The starting design is a 72-residue minibinder with two helices, modelled against the ECF RNA polymerase sigma factor SigE from Eubacteriales. Its first helix lies along the target and makes most of the contacts, while the second touches at a few points.

Target sequence: MTEAEFLPLFDQYRPMVYGLALSYTRSPQDAEDVCQEVFLTLLEKPPAPGKERPWLARVAVNRCRDLLTSPWRRRRENDDTALERLTFETPEEAGLFAALGALSPDSRALLHLRYYEGFTVAELARQFRTTAPALSARLYRAKQQLRKKLEELSYEEALSEDF

Starting design: MNRVRRTYLKLYAGILAAMIEDAARYTRAYADASRDPRFSPEDRERFARKAERFARARERTTRAYRRVRRRL

Folding the sequences together gives this model.
């Protein structure tokens, strides 16, 4: 694609791709690396016009998965600990970060896409080649896991369970 | 506040908002069922207890949500 086509898309979607990769990998350095690779892919092998947002989200998740399973790249929960200590202002904020870290990377990505980026259940089901009921069940279970982990860590006022 | 922290606080706020909506929906459903004479008295009492538990969950989750929003 041309520079005139690429630059507006980069400016529009870079924050989404970075934030999604950050949620998945829990590493600012890895998130930058994923972001660079995703936008190189957009430049070289773009999707159909008007399909960029869901395509970028899928490519970003796939690159994150490849990164975290590669023996030649990063994989470390240790980066989570360092980031936590340097970034968060209160034990409650650090507790949230730790609780999200206990979820699988795929669950973190689903929560991020649904509740931070505002993708619908239908959009996500299509993107991840599953049914809307199956995706809704995964989102519900991820929220339940998060609630239980927050209660276990006791880093903020406990939420009553009954979900 | 830095970009990483802001991202995680916004994500948490979005998740809490969804949990509030879930709790509100269940509170209404069980409260309505607890007043429906087509159910046995035992079932209506069980539904009333469920409605109360979801109402408390909604209140606690709403307080957490407001704390997070004030930090943003």
């Amino acid at each position: 694609m041309t520079e005139a086509e690429f630059l507006p898309l980069f400016d529009q979607y870079r924050p989404m791709v970075y934030g999604l990769a950050l949620s998945y990998t829990r590493s600012p350095q890895d998130a930058e690396d994923v972001c660079q690779e995703v936008f190189l892919t957009l430049l070289e092998k773009p999707p159909a016009p008007g399909k960029e947002r869901p395509w970028l989200a899928r490519v970003a998740v796939n690159r994150c998965r490849d990164l975290l399973t590669s023996p030649w790249r990063r994989r470390r929960e240790n980066d989570d600990t360092a980031l936590e200590r340097l970034t968060f202002e209160t034990p409650e904020e650090a507790g949230l970060f730790a609780a999200l870290g206990a979820l699988s990377p795929d669950s973190r990505a689903l929560l991020h896409l649904r509740y931070y980026e505002g993708f619908t259940v239908a959009e996500l089901a299509r993107q991840f080649r599953t049914t809307a009921p199956a995706l809704s069940a995964r989102l519900y279970r991820a929220k339940q896991q998060l609630r239980k982990k927050l209660e276990e860590l006791s880093y903020e006022e406990a939420l009553s369970e009954d979900f | 506040m830095n970009r990483v922290r802001r991202t995680y606080l916004k994500l948490y706020a979005g998740i809490l908002a969804a949990m509030i909506e879930d709790a509100a929906r269940y509170t209404r459903a069980y409260a309505d069922a607890s007043r429906d004479p087509r159910f046995s008295p035992e079932d209506r009492e069980r539904f009333a207890r469920k409605a109360e538990r979801f109402a408390r969950a909604r209140e606690r989750t709403t307080r957490a949500y407001r704390r997070v929003r004030r930090r943003l």

On helix 1, binder Tyr8, Leu11, Tyr12 and Ile15 meet a largely hydrophobic target surface that includes Leu22, Phe97, Leu100 and Tyr115. Binder Arg5 and Arg71 pair with glutamates in the target's Glu89 to Glu93 stretch, and binder Asp22 pairs with target Lys143.

All structures and binding effects described here come from prediction rather than measurement. Each candidate makes one substitution in the template, the highest-scoring design up to that point.

## Candidate 1: Arg71Lys

Problem: What does Arg71Lys do at the end of helix 2?

Solution: The candidate scores level with the template, which stays. Arginine forms salt bridges with target Glu92 and Glu93, and lysine keeps the Glu93 bridge. A long, positive side chain appears to be enough here.

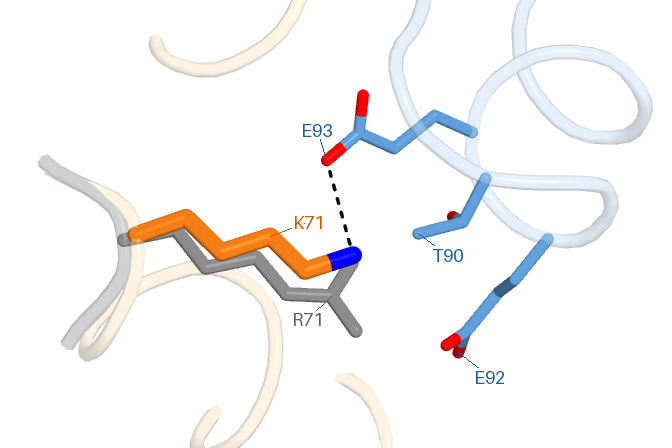
Arg71Lys near target Glu92 and Glu93, with the old side chain gray, the new one orange and target residues blue. The close-ups each come from a single predicted structure, whose polar contacts are dashed; the text follows the consensus of the predictions, so the two can differ.

## Candidate 2: Val4Phe

Problem: How does Val4Phe fare near the start of helix 1?

Solution: The predicted effect is strongly negative, and the template keeps valine. Valine fits against target Leu22, Leu83 and Thr87, whereas the phenylalanine candidate cannot be placed reliably. The ring is probably too large for the space.

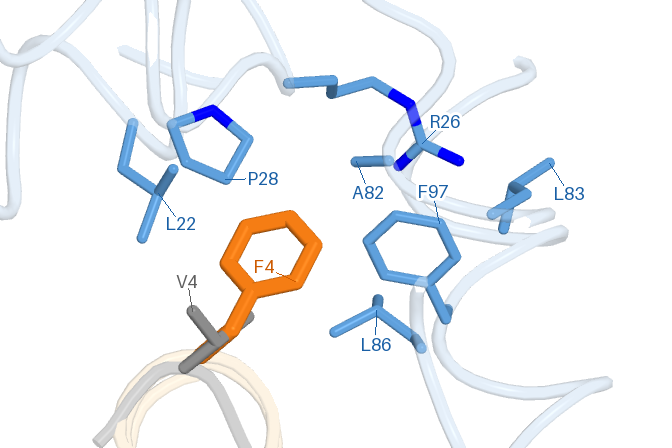
Val4Phe with target Leu22, Pro28 and Leu83.

## Candidate 3: Thr7Ile

Problem: What follows from Thr7Ile, one turn further along?

Solution: The candidate scores far above the template and replaces it. Threonine touches only target Leu22. Isoleucine also reaches target Tyr18 and Tyr116, and binder Tyr12 gains contact with target Leu146. Exchanging a hydroxyl for more hydrocarbon plausibly fills this greasy patch while keeping the branched shape.

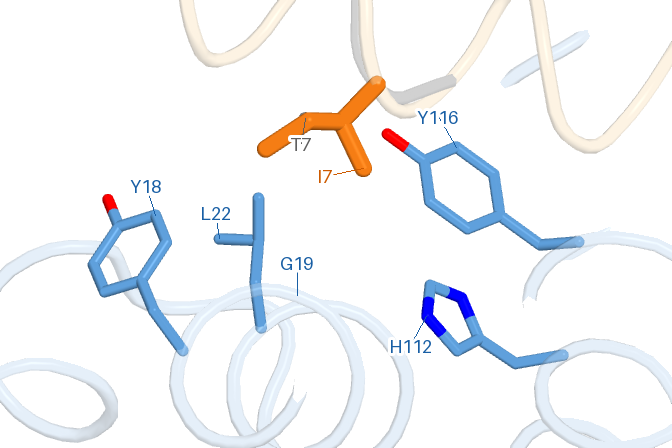
Thr7Ile among target Tyr18, Leu22 and Tyr116.

## Candidate 4: Ala18Leu

Problem: How does Ala18Leu, midway along helix 1, compare?

Solution: By the model, it is much less likely to bind, so alanine stays. Alanine's methyl rests against target Tyr115, and with leucine no dependable binding arrangement emerges. The helix may pass too close to that ring to admit a larger group.

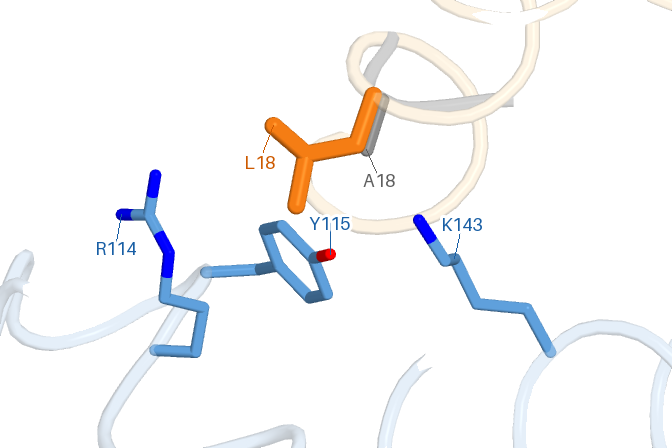
Ala18Leu laid onto the earlier design's pose, beside target Tyr115 and Lys143.

## Candidate 5: Phe54Tyr

Problem: Does Phe54Tyr on helix 2 change the prediction?

Solution: The score is about the same, and the template stands. Phenylalanine contacts the target's terminal Phe163, while tyrosine only grazes target Tyr140. Binder Tyr8 picks up target Leu100. The terminal contact seems dispensable.

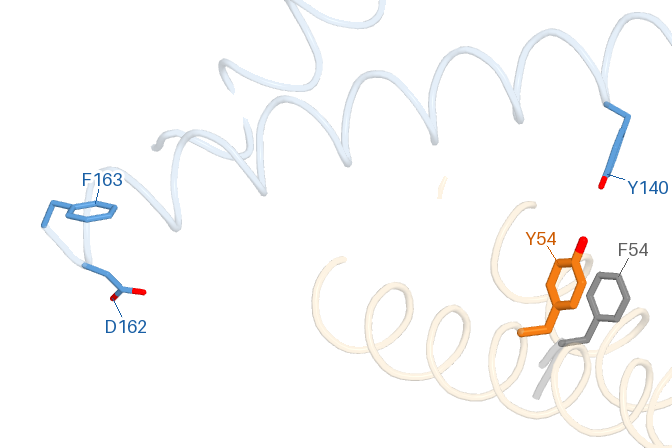
Phe54Tyr with target Tyr140, Asp162 and Phe163.

## Candidate 6: Arg53Tyr

Problem: What happens with Arg53Tyr at the neighbouring position?

Solution: The predicted effect is neutral, so the substitution is not kept. A salt bridge to target Asp162 gives way to a hydrogen bond with target Glu151. Binder Arg60 also pairs with Glu151, and binder Tyr8 meets target Leu100. The gains may simply offset the loss.

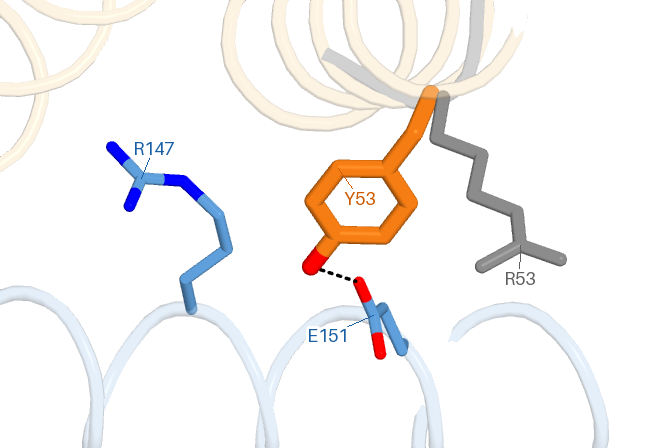
Arg53Tyr near target Arg147 and Glu151, with the old binder laid onto the new pose.

## Candidate 7: Ala57Trp

Problem: How does helix 2 respond to Ala57Trp?

Solution: The predicted effect is positive, and this becomes the template. Alanine touches target Phe163, whereas tryptophan lies against target Arg147. Binder Tyr8 again gains target Leu100, but that also happens in the neutral candidates 5 and 6. The likelier explanation is the broad indole ring, a good partner for arginine's flat, charged side chain.

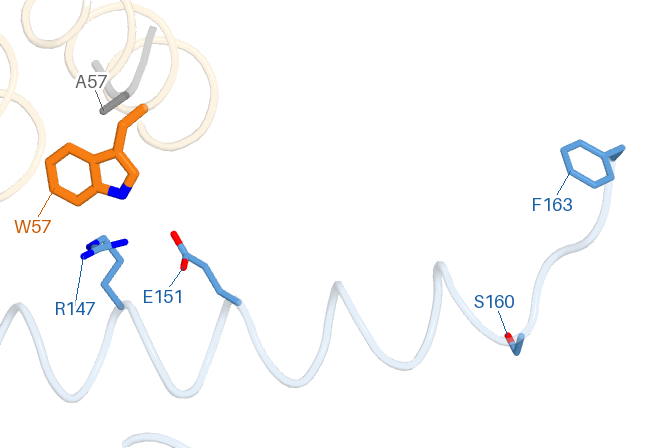
Ala57Trp with target Arg147, Glu151 and Phe163.

## Candidate 8: Ala64Leu

Problem: What does Ala64Leu do, two turns further along?

Solution: This candidate scores above the template and is carried forward. Alanine makes no lasting contact, but leucine reaches target Glu92 and Leu96. Binder Tyr12 gains a hydrogen bond to the target's Leu96 backbone and contact with Leu100, and binder Trp57 meets target Glu151. Leucine probably fills a gap and helps seat both helices.

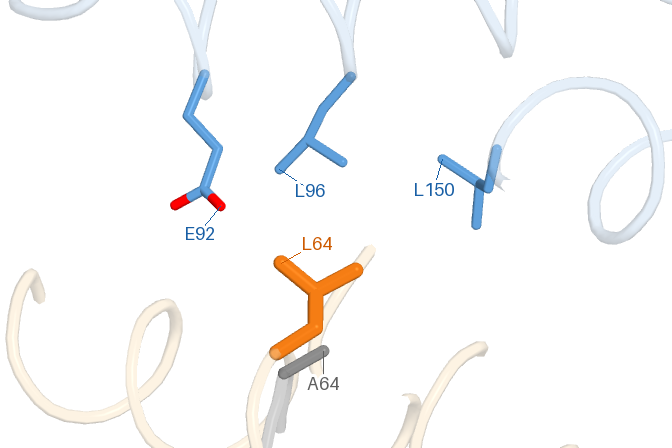
Ala64Leu beside target Glu92, Leu96 and Leu150.

## Candidate 9: Arg5Lys

Problem: How does Arg5Lys fare on helix 1?

Solution: It is less likely to bind, by the model, so arginine stays. Arginine lies along target Phe88 and Glu89 and forms salt bridges with Glu89 and Glu93. Lysine keeps Phe88 but trades the bridges for a hydrogen bond to the target's Thr87 backbone. Binder Arg71 picks up Glu89, while binder Val4, Tyr12 and Arg67 each lose a contact. Arginine's reach and forked tip seem to matter beyond its charge.

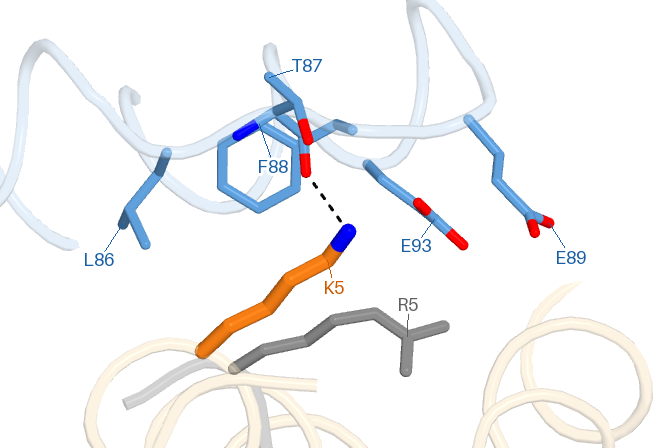
Arg5Lys with target Thr87, Phe88, Glu89 and Glu93.

## Candidate 10: Arg71His

Problem: What is the effect of Arg71His at the end of helix 2?

Solution: The candidate scores below the template and is dropped. The bridges to target Glu92 and Glu93 vanish, leaving histidine just brushing Glu93. Binder Tyr12 loses its hydrogen bond to the target backbone, though binder Ile7 gains target Gly19. Short and mostly uncharged, histidine presumably lacks what arginine and lysine both offer.

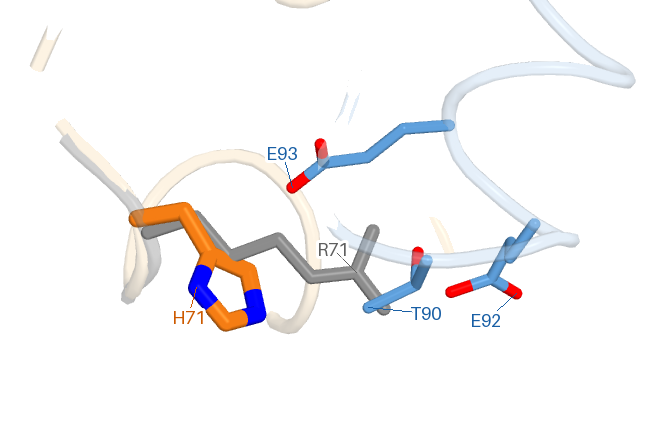
Arg71His near target Glu92 and Glu93.

## Candidate 11: Leu9Tyr

Problem: Does Leu9Tyr on helix 1 shift the score?

Solution: It hardly moves, and leucine stays. Leucine only skims target Glu93, while tyrosine leans on it and forms a hydrogen bond. However, binder Val4 and Arg5 lose contact with target Thr87 and Phe88 respectively, and binder Arg71 exchanges Glu92 for Glu89. These shifts may cancel the new bond's value.

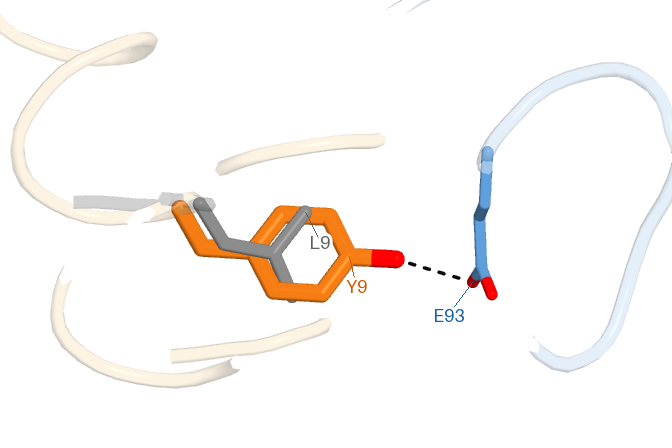
Leu9Tyr beside target Glu93.

## Candidate 12: Tyr8Val

Problem: What comes of Tyr8Val on helix 1?

Solution: The predicted effect is neutral, leaving the template unchanged. Tyrosine contacts target Leu22, Phe88, Phe97 and Leu100, and valine keeps only the phenylalanines. Binder Leu11 takes up Leu100, which may help explain why a much smaller hydrophobic residue suffices.

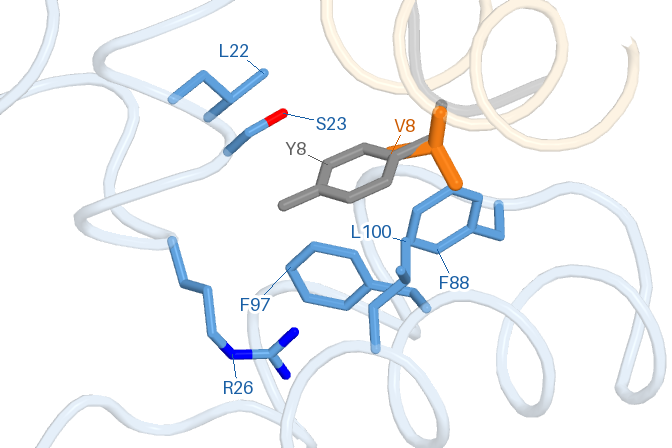
Tyr8Val among target Leu22, Phe88, Phe97 and Leu100.

## Candidate 13: Ile15Val

Problem: How does Ile15Val compare, in the middle of helix 1?

Solution: By the model, it is about as likely to bind, and isoleucine is retained. Valine, one carbon smaller, keeps target Tyr115 but no longer reaches Leu111 or Leu146. The contacts do not explain why this costs so little.

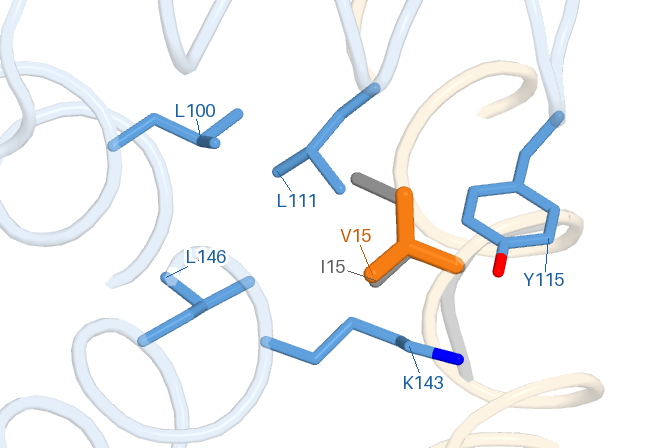
Ile15Val with target Leu111, Tyr115 and Leu146.

## Candidate 14: Val4Ala

Problem: What does Val4Ala do near the start of helix 1?

Solution: It scores alongside the template, which stays. Valine now sits against target Leu22, Pro28 and Thr87. Alanine only lightly touches Leu22 and Thr87, and binder Ile7 gains target Gly19. Taken with Val4Phe, this suggests that the site tolerates spare room more readily than bulk.

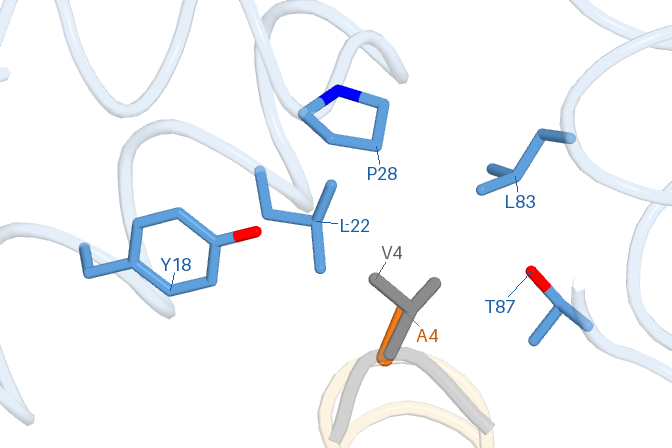
Val4Ala with target Leu22, Pro28 and Thr87.

## Candidate 15: Ala18Ser

Problem: How does Ala18Ser fare, midway along helix 1?

Solution: The prediction is essentially unchanged, so alanine remains. Serine preserves the contact with target Tyr115 and adds hydrogen bonds to Tyr115 and Lys143, which may only replace bonds to water. Alongside Ala18Leu, this points to small size as the requirement.

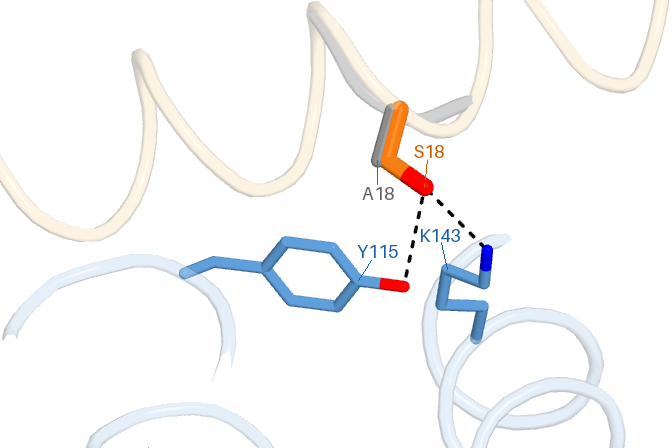
Ala18Ser beside target Tyr115 and Lys143.

## Candidate 16: Tyr26Asp

Problem: What follows from Tyr26Asp, late in helix 1?

Solution: The candidate scores about the same and is not adopted. Tyrosine rests on target Tyr140, whereas aspartate finds no consistent partner, and binder Arg67 stops leaning on target Glu92. The aromatic contact apparently contributes little.

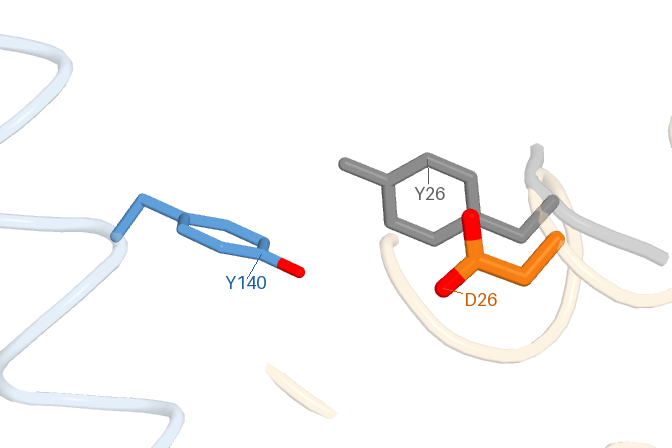
Tyr26Asp near target Tyr140.

## Candidate 17: Arg3Lys

Problem: Does Arg3Lys at the start of helix 1 make a difference?

Solution: The predicted effect is neutral, and arginine stays. Both residues touch target Tyr18 and sit near the similarly charged target Arg14, but lysine loses the salt bridge to target Glu32. That bridge seems to carry little weight.

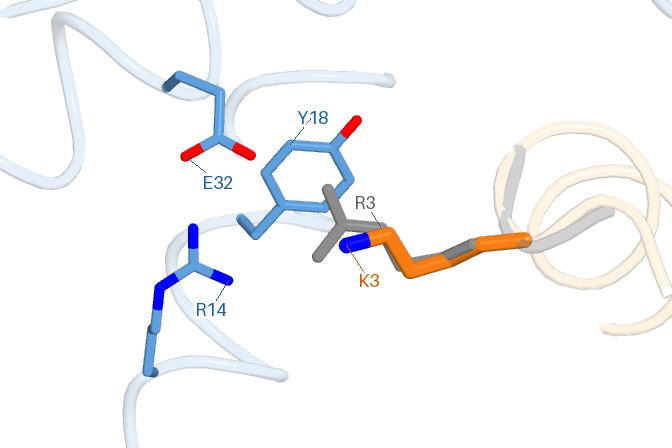
Arg3Lys with target Arg14, Tyr18 and Glu32.

## Candidate 18: Tyr26Leu

Problem: How does Tyr26Leu compare, late in helix 1?

Solution: It too scores level with the template, which stands. Like aspartate, leucine gives up target Tyr140 and gains no regular contact. Since aromatic, acidic and aliphatic residues perform alike, the position is probably peripheral.

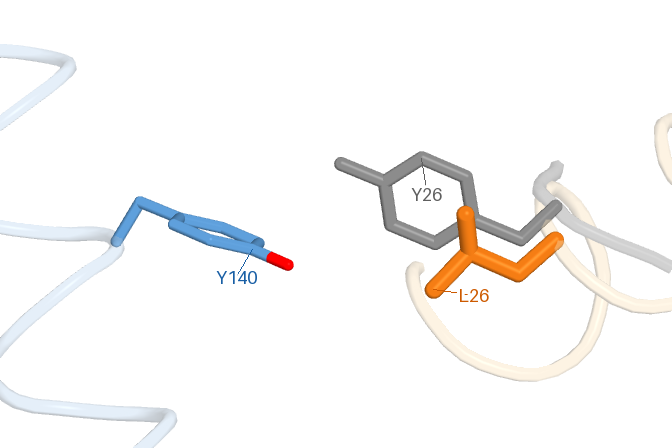
Tyr26Leu near target Tyr140.

## Candidate 19: Arg5Asn

Problem: What is the effect of Arg5Asn on helix 1?

Solution: The candidate scores far below the template and is dropped. Asparagine forms a hydrogen bond to the target's Thr87 backbone but loses Phe88 and the bridges to Glu89 and Glu93. Binder Val4 also loses target Thr87, binder Tyr8 loses Phe88, and binder Arg3 is no longer near target Arg14. Lacking even lysine's length and charge, asparagine probably lets this end of the helix slip.

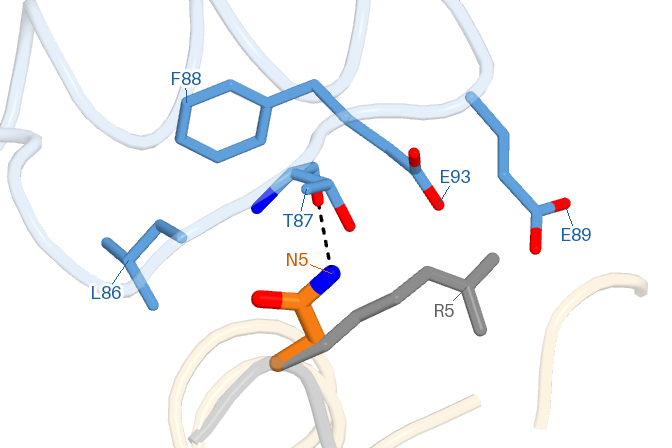
Arg5Asn with target Thr87, Phe88, Glu89 and Glu93.

## The final design

Candidate 8 is the best overall, carrying Thr7Ile, Ala57Trp and Ala64Leu. It scores far above the starting design, and its interface is predicted with confidence.

Final sequence: MNRVRRIYLKLYAGILAAMIEDAARYTRAYADASRDPRFSPEDRERFARKAERFARWRERTTRLYRRVRRRL

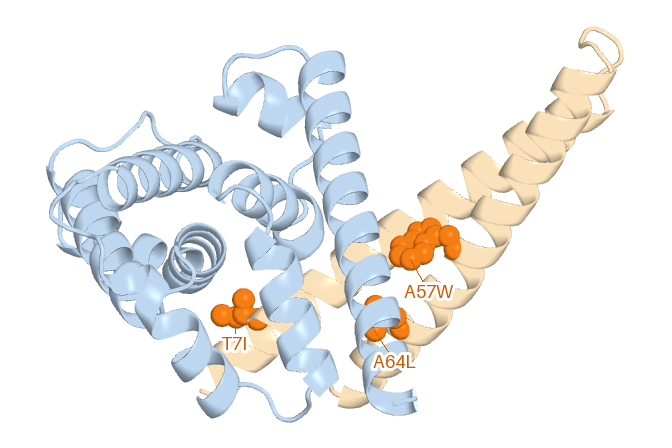
The whole final complex, with the target pale blue, the binder pale orange and side chains that differ from the start as orange spheres.

## What this target wants

The predictions favor a hydrophobic face on helix 1, especially isoleucine at binder position 7 against target Tyr18, Leu22 and Tyr116. Binder positions 8 and 15 each accept valine. Binder Leu11, Tyr12 and Met19 complete this face, although no candidate tests them. On helix 2, the model favors tryptophan at 57 against target Arg147 and leucine at 64 beside target Leu96.

The target's acidic stretch calls for arginine at binder position 5, where lysine and especially asparagine lower predicted binding, and for arginine or lysine rather than histidine at 71. Bulk is best avoided at binder positions 4 and 18, where valine or alanine at the first and alanine or serine at the second fit in the models. Binder positions 3, 9, 26, 53 and 54 tolerate the substitutions tried, and an added hydrogen bond alone is no assurance of stronger predicted binding.